# Fitting a minibinder to a DUF192 protein

A protein surface that mixes oily and charged groups poses a chemical problem: covering hydrocarbon is favorable, but a polar group stripped of water needs a new partner. This site on a DUF192 domain-containing protein from Myxococcia is such a surface, with aromatic and aliphatic side chains lying among lysines, an arginine and exposed backbone. All structures and binding effects described here are computed, not measured.

Target sequence: MRPTRAVTRSLLALAIILSSTISACASEPRVVLHTASGEVPVTVEVVSTPAQQAIGLMYRKELGAMAGMLFVFDTTVEHPFWMKNTVLPLDMIFLGEDRKVIGIVKDAVPFTTTARTVGAPSRYVLEVNAGFSTKHGVKGGDLVSFENIPAAP

Starting 65-residue minibinder: QILFFDPKNEEEDLKYLKEAREILKKRKDDDDDDDDDADDLDEELQQIDDLYYDQMRRRRRRRRR

Here is the predicted structure of the unmutated complex.
Amino acid sequence: MRPTRAVTRSLLALAIILSSTISACASEPRVVLHTASGEVPVTVEVVSTPAQQAIGLMYRKELGAMAGMLFVFDTTVEHPFWMKNTVLPLDMIFLGEDRKVIGIVKDAVPFTTTARTVGAPSRYVLEVNAGFSTKHGVKGGDLVSFENIPAAP
Amino acid sequence: QILFFDPKNEEEDLKYLKEAREILKKRKDDDDDDDDDADDLDEELQQIDDLYYDQMRRRRRRRRR
């Protein structure tokens, strides 16, 4: 006896798989920097808890050229940054509550523990590869739009 | 990453340490062949405790001034 019922179940499973695969890329968190020379999209990992923010990019070995980490804080105060346990050279782009660039720490040297500030309160910080800000012409006053970032008020 | 952690209370600080340990554990697992080496994991978890203690000590020194 060879039941034909097993073939019917395989066809139903195939239909379900096709309908569930569409959405992954459309939901990816992004920021868009509006520079004088155009829009610069960056795919971000969002860190919003104290633990996530304290670890940041520690022990990461790679960061894509158009990828970054967006820090979302509960308060708008000065947030000093450092490069402890961080091998990737980074630019740190500090954003005000209005999502404008208030200052940039360029070319933060790996493994250095000196405090980095821009002398003004920030609500967000974007960490990207070192050289990003110069290459893309990111300046103080540039607006940054957030896409698919529900943690950001 | 941020240099200062602002401690709140015992419950929130324990939640912070637990979450930080889980993040580091995930990063070690993604880097290796899923090798479950408890000795290496203990050293990384000690780094989390050291980060917390160092940030607590830095905050107390700023208060004294």
């Amino acid at each position: 006896m060879r039941p034909t019922r097993a073939v019917t179940r395989s066809l139903l499973a195939l239909a379900i798989i096709l309908s569930s695969t569409i959405s992954a890329c459309a939901s990816e968190p992004r920021v868009v920097l509006h520079t004088a020379s155009g829009e610069v999209p960056v795919t971000v990992e969002v860190v919003s808890t104290p633990a996530q923010q304290a670890i940041g990019l520690m022990y990461r070995k790679e960061l894509g050229a158009m990828a970054g980490m967006l820090f979302v804080f509960d308060t708008t105060v000065e947030h000093p940054f450092w490069m402890k346990n961080t091998v990737l050279p980074l630019d740190m782009i500090f954003l005000g509550e209005d999502r404008k660039v208030i200052g940039i720490v360029k070319d933060a040297v790996p493994f250095t523990t000196t405090a980095r500030t821009v002398g003004a309160p920030s609500r967000y910080v974007l960490e990207v590869n070192a050289g990003f800000s110069t290459k893309h012409g990111v300046k103080g006053g540039d607006l940054v739009s957030f896409e698919n970032i529900p943690a950001a008020p | 990453q941020i240099l200062f952690f602002d401690p709140k209370n015992e419950e929130e600080d324990l939640k912070y340490l637990k979450e930080a340990r889980e993040i580091l554990k995930k990063r070690k697992d993604d880097d290796d062949d899923d090798d479950d080496d408890a000795d290496d994991l203990d050293e990384e978890l000690q780094q989390i405790d050291d980060l917390y203690y160092d940030q607590m000590r830095r905050r107390r020194r700023r208060r004294r001034r």

The binder meets the target through its N-terminal loop and two helices. Each variant makes one substitution in the current lead, the best design so far, and is compared with it.

## 1. D40L

D40L, in the binder's second helix, ranks higher than the starting design and becomes the current lead. Asp40 has no steady target contact, and leucine only grazes the target's Tyr59, while binder Ile2 loses its packing on target Phe81. Removing a charge from an acidic stretch may be useful, but the contacts do little to explain the gain.

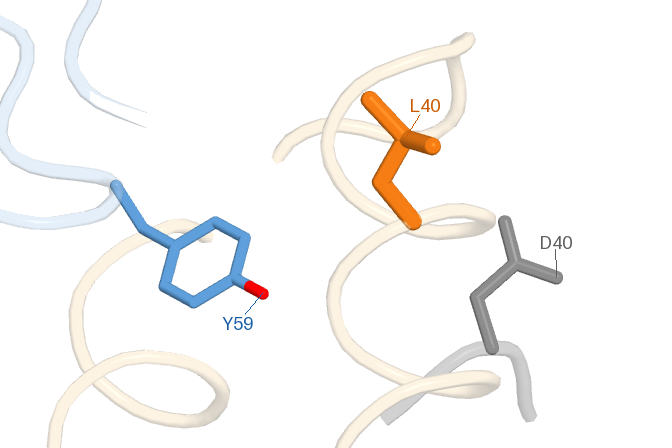
D40L beside target Tyr59, with the old binder laid onto the new pose; the old side chain is gray, the new one orange and target residues blue. Throughout, dashed lines are the polar contacts of just the one model drawn; the text follows the consensus of the predictions, so the two can differ.

## 2. E19H

In the first helix, E19H ranks far lower. Glu19 hydrogen-bonds to the target's Thr49 and packs against Thr49 and Ala51; with histidine, the binder has no reliable modelled pose. A rigid imidazole probably cannot reproduce the reach and geometry of glutamate, which stays in the lead.

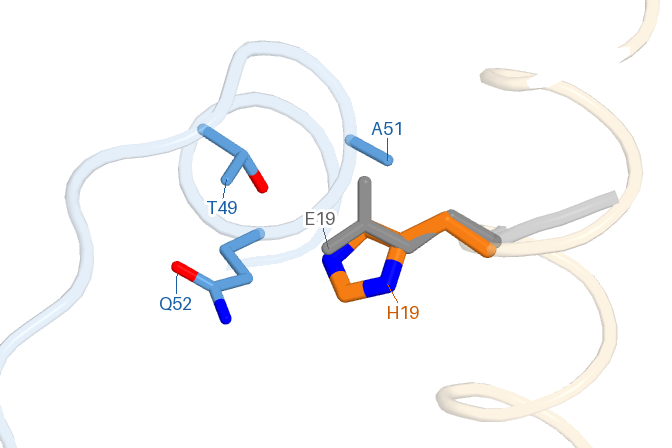
E19H laid onto the earlier design's pose, near target Thr49, Ala51 and Gln52.

## 3. D35S

D35S, in the loop between the helices, leaves the ranking about where it was. Asp35 only brushes the target's Lys61, and serine makes no steady contact. Little seems to be at stake in this design, and aspartate is retained.

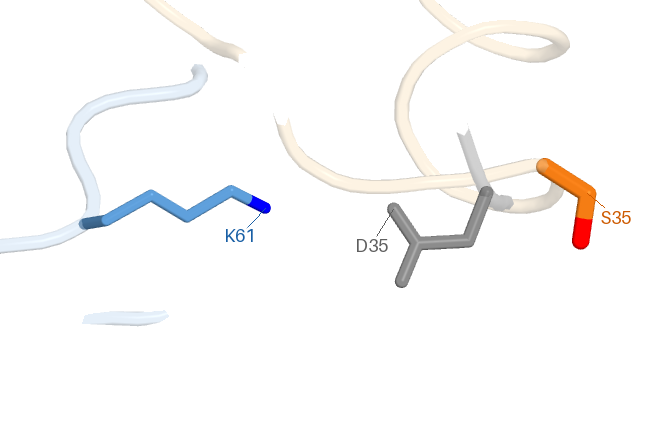
D35S with target Lys61.

## 4. E19Y

E19Y is expected to hurt badly and is set aside. No dependable pose emerges once tyrosine replaces the glutamate that bonds to target Thr49 and rests on Ala51. Tyrosine can form hydrogen bonds too, but its hydroxyl sits beyond a large ring and may be poorly placed for this partner.

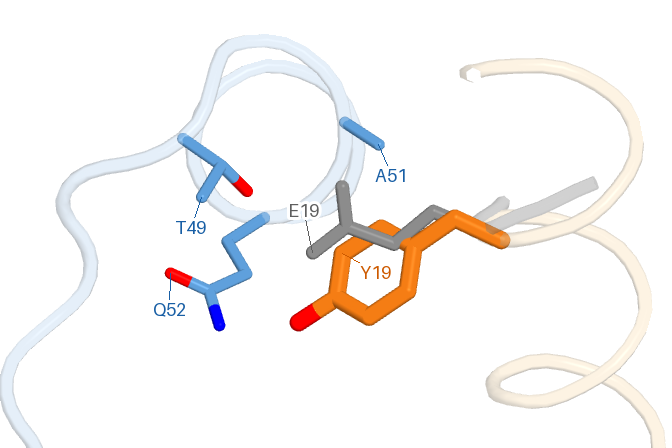
E19Y superimposed on the earlier design's pose, with target Thr49, Ala51 and Gln52.

## 5. L24Y

Another first-helix substitution, L24Y, ranks much lower. Leu24 packs against the target's Ile55 and Tyr59, whereas the tyrosine variant cannot be placed with confidence. This hydrophobic patch seems to suit a compact aliphatic group better than a long ring with a polar tip, so leucine stays.

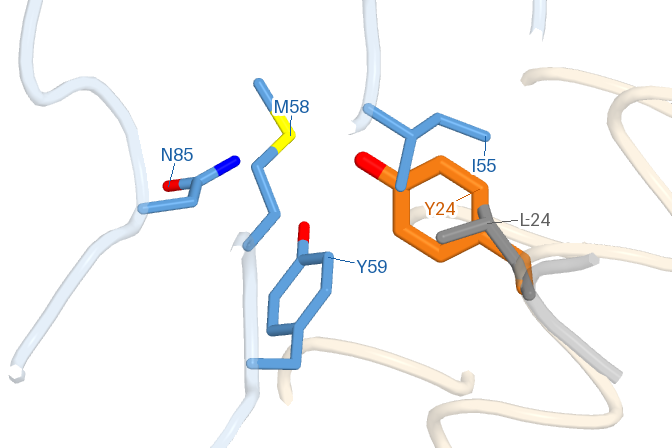
L24Y laid onto the earlier design's pose, among target Ile55, Met58, Tyr59 and Asn85.

## 6. Y16R

Y16R, earlier in the same helix, is expected to hurt severely and is dropped. Tyr16 covers the target's Pro50, Ala51 and Ala54; with arginine, the pose is uncertain. These small nonpolar residues offer a good bed for an aromatic face and no countercharge for a guanidinium group, which may explain the loss.

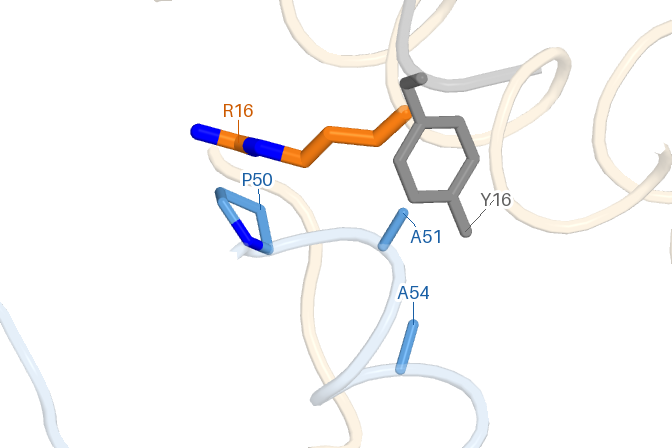
Y16R near target Pro50, Ala51 and Ala54.

## 7. R27Q

With R27Q in the first helix, the variant ranks lower, and the lead keeps arginine. Arg27 hydrogen-bonds to the backbone of target Gly56 and Met58 and packs on Arg60, despite their like charges. Glutamine packs on Tyr59 instead, and binder Asp37 loses its salt bridge to target Lys61. Arginine's long reach to the backbone apparently outweighs any repulsion.

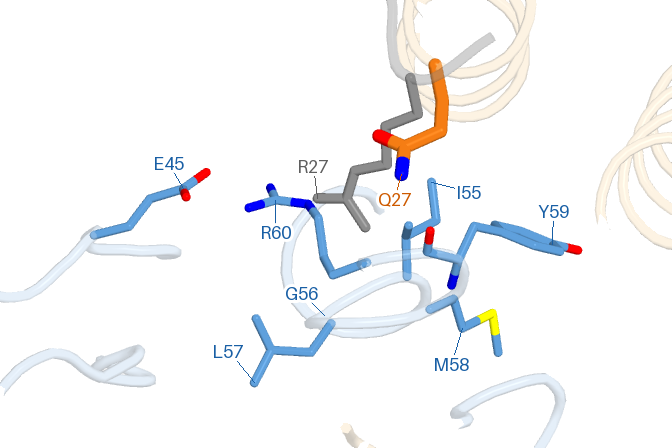
R27Q with target residues including Gly56, Met58, Tyr59 and Arg60.

## 8. L41A

L41A, in the second helix, ranks far below the current lead and is discarded. Leu41 rests against the target's Tyr59, and trimming it to a methyl group leaves no trustworthy pose. Alanine favors helices, so the likelier problem is lost hydrophobic packing.

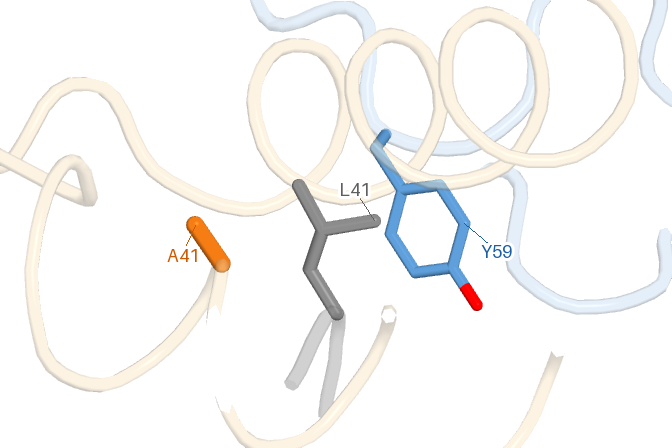
L41A overlaid on the earlier design's pose, beside target Tyr59.

## 9. L3I

In the N-terminal loop, L3I ranks about level and is not adopted. Isoleucine preserves leucine's backbone hydrogen bond with target Pro80 and its packing on Pro80, Trp82 and Ala115. Both it and binder Ile2 also gain contact with target Phe81, without evident benefit. Either branched hydrocarbon seems adequate here.

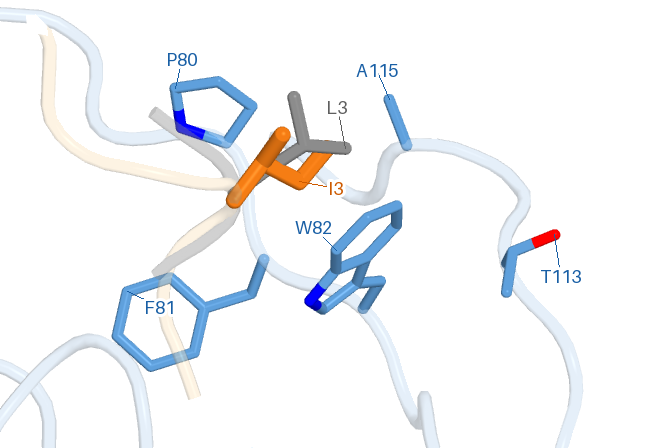
L3I among target Pro80, Phe81, Trp82, Thr113 and Ala115.

## 10. D31L

D31L, in the loop between the helices, ranks much higher and becomes the current lead. Asp31 forms a salt bridge with the target's Lys61; leucine packs against that lysine instead, and binder Ile2 regains target Phe81. Exposed salt bridges often contribute little because water competes for both charges. Covering the hydrocarbon stem of lysine may be worth more here.

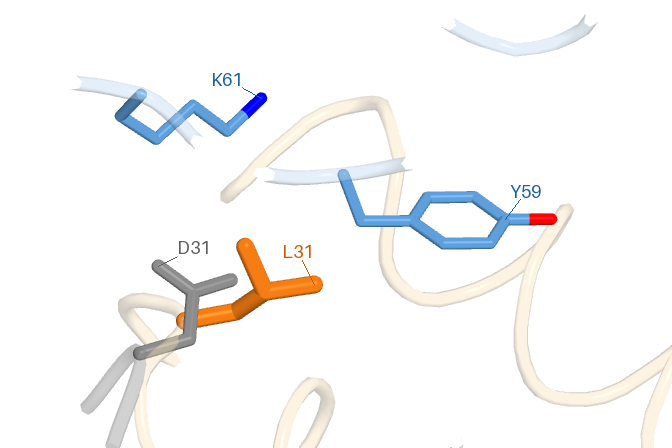
D31L with target Tyr59 and Lys61.

## 11. L3N

L3N is expected to hurt, so the N-terminal loop keeps its leucine. Asparagine maintains the backbone bond with target Pro80 and still touches Pro80 and Trp82, although binder Ile2 loses target Phe81. Since isoleucine is tolerated, the likely cost is placing a polar amide against nonpolar rings.

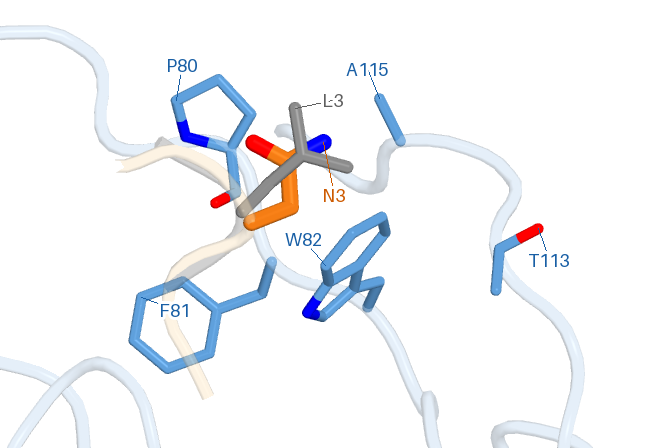
L3N among target Pro80, Phe81, Trp82, Thr113 and Ala115.

## 12. E19D

E19D ranks far lower and is rejected. In the current lead, binder Glu19 hydrogen-bonds to target Thr49 and Gln52 and packs on Thr49 and Ala51. Aspartate has the same charge and is just one methylene shorter, yet gives no reliable pose. Together with histidine and tyrosine, this suggests a need for the right polar group at the right distance.

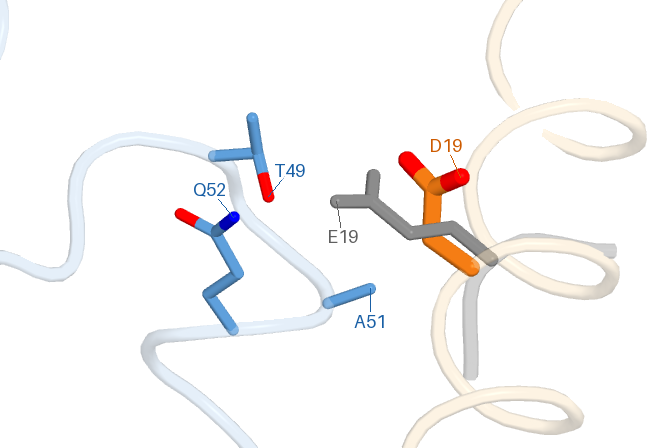
E19D laid onto the earlier design's pose, near target Thr49, Ala51 and Gln52.

## 13. I23V

I23V, in the first helix, is expected to hurt substantially and is not kept. Ile23 packs on the target's Ala51, Gln52 and Ile55, while valine holds on to Ile55 alone. Binder Glu44 also loses a hydrogen bond to target Tyr59, and binder Ile2 picks up target His79. Isoleucine's extra carbon probably fills space between the two helices that valine leaves open.

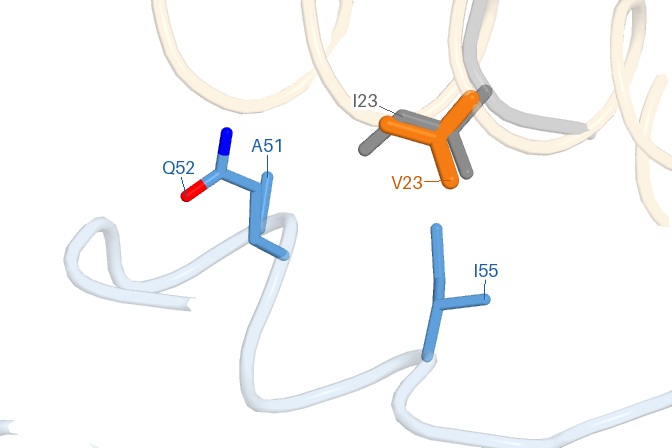
I23V against target Ala51, Gln52 and Ile55.

## 14. L41Y

Back in the second helix, L41Y ranks much lower, and leucine stays. Tyrosine still packs on target Tyr59, but binder Arg27 and Leu31 lose their packing on target Arg60 and Lys61, respectively. The larger ring may shift the neighboring interface, so keeping a local contact does not ensure a good fit.

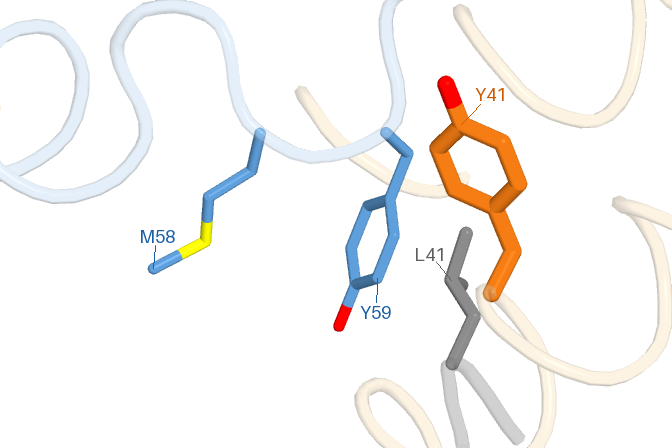
L41Y beside target Met58 and Tyr59.

## 15. D37L

D37L, also in the second helix, ranks higher and takes over as the current lead. Asp37 packs on the target's Tyr59 and forms a salt bridge with Lys61. Leucine packs on both and extends to Val87 and Phe111. This broader hydrophobic coverage plausibly repays the loss of the salt bridge and of a hydrogen bond between binder Glu44 and target Asn85.

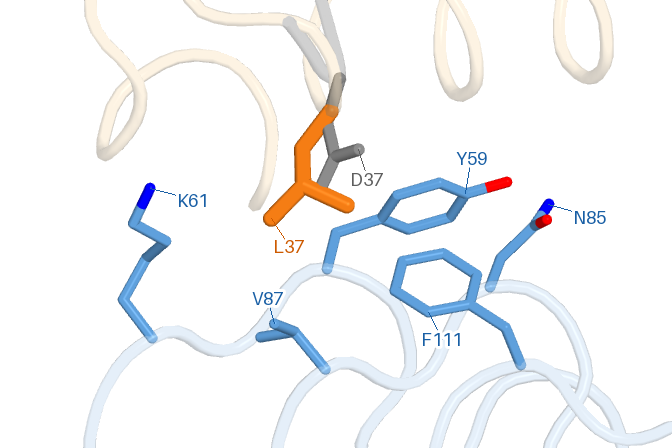
D37L among target Tyr59, Lys61, Asn85, Val87 and Phe111.

## 16. L41R

L41R ranks lower and is passed over. Like leucine, arginine packs on target Tyr59, and binder Leu40 gains contact with target Asn85, so the contacts alone do not explain the drop. With alanine, tyrosine and arginine all behind, a medium-sized nonpolar side chain appears to fit best.

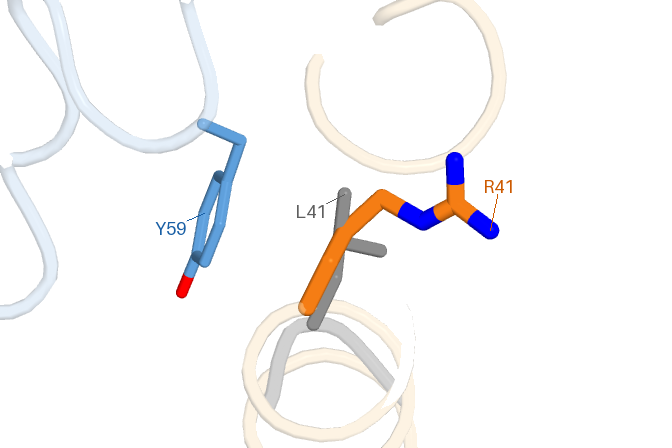
L41R beside target Tyr59.

## 17. Q1G

At the binder's N-terminus, Q1G makes little difference to the ranking, and the lead is unchanged. Gln1 packs on target Ala54, Ile55, Met58, Phe71 and Trp82 and hydrogen-bonds with Trp82, Lys84, Thr86 and Glu127. Glycine retains only the backbone bond with Trp82. Perhaps the cost of burying and ordering glutamine offsets its interactions; an extensive set of contacts need not make a side chain important.

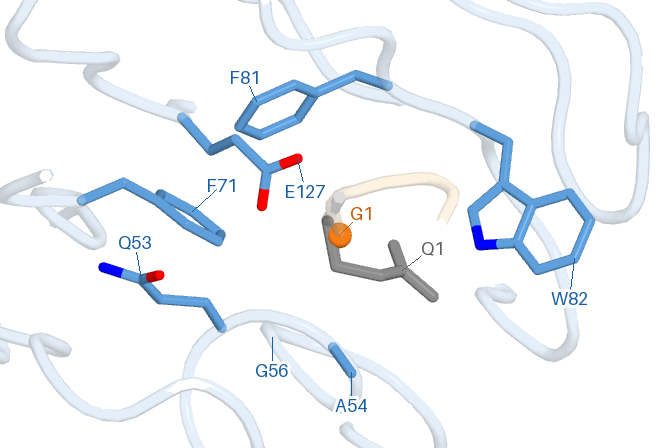
Q1G with target residues including Ala54, Phe71, Trp82 and Glu127.

## 18. D36R

D36R, in the second helix, is expected neither to help nor to hurt, and aspartate remains. Neither side chain makes steady contact with the target. The position probably faces solvent, where even a charge reversal can pass unnoticed.

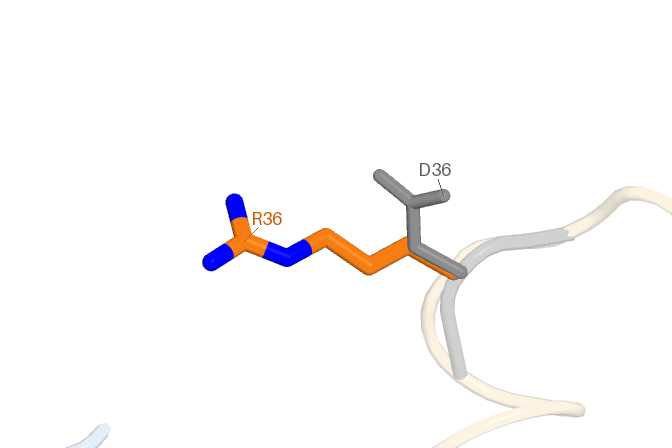
D36R, with no target residue close enough to be drawn.

## 19. I2V

I2V, in the N-terminal loop, ranks about the same and is not carried forward. Valine preserves isoleucine's backbone bond with target Gln53 and its packing on Gln53 and Phe73, while trading Ala54 for Phe71 and Phe81. This aromatic neighborhood seems to accommodate the shortening that is so costly at binder position 23.

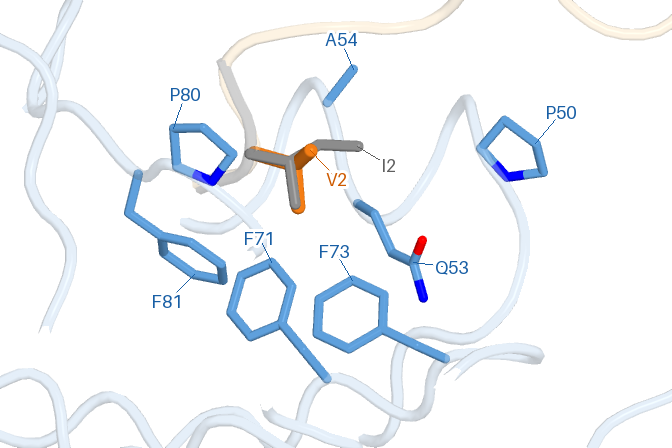
I2V with target residues including Gln53, Ala54, Phe71, Phe73 and Phe81.

## The resulting design

The best design combines D40L, D31L and D37L. It ranks far higher than the start, and its predicted interface is confident.

Final sequence: QILFFDPKNEEEDLKYLKEAREILKKRKDDLDDDDDLADLLDEELQQIDDLYYDQMRRRRRRRRR

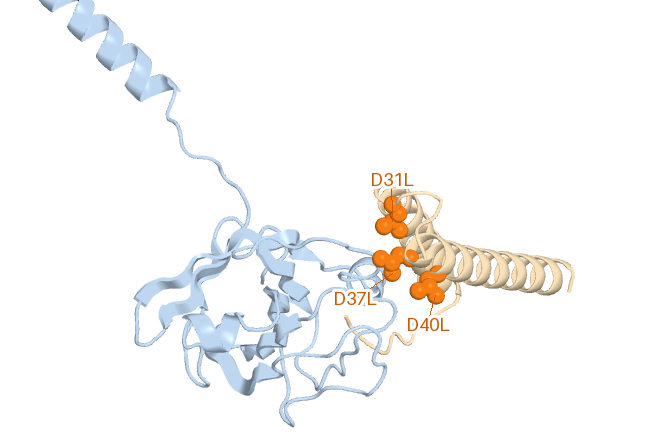
The final complex, with the target pale blue, the binder pale orange and side chains that differ from the start as orange spheres.

## What this target wants

The predictions favor a closely fitted first helix. Binder Tyr16 supplies an aromatic face to target Pro50, Ala51 and Ala54, and Glu19 reaches target Thr49 as none of its tested replacements appears to. Binder Ile23 and Leu24 provide aliphatic packing around target Ile55, while Arg27 donates hydrogen bonds to the backbone of target Gly56 and Met58.

Around the target's Tyr59 and Lys61, the predictions favor leucine. It outranks aspartate at binder positions 31 and 37, even at the expense of salt bridges, and at position 40 for less obvious reasons. At position 41 it outranks smaller, aromatic and charged alternatives.

The binder's N-terminal loop is more forgiving. Its backbone bonds to target Gln53, Pro80 and Trp82 persist through the substitutions tried there. Position 1 tolerates glycine, and positions 2 and 3 accept similar branched hydrocarbons. Positions 35 and 36 are indifferent to the changes tested, although Asp35 forms a salt bridge with target Lys61 in the final model.

The changes expected to hurt are shortening the side chains at binder positions 19, 23, 27 or 41, introducing rings at 19, 24 or 41, and placing asparagine at 3 or arginine at 16 or 41.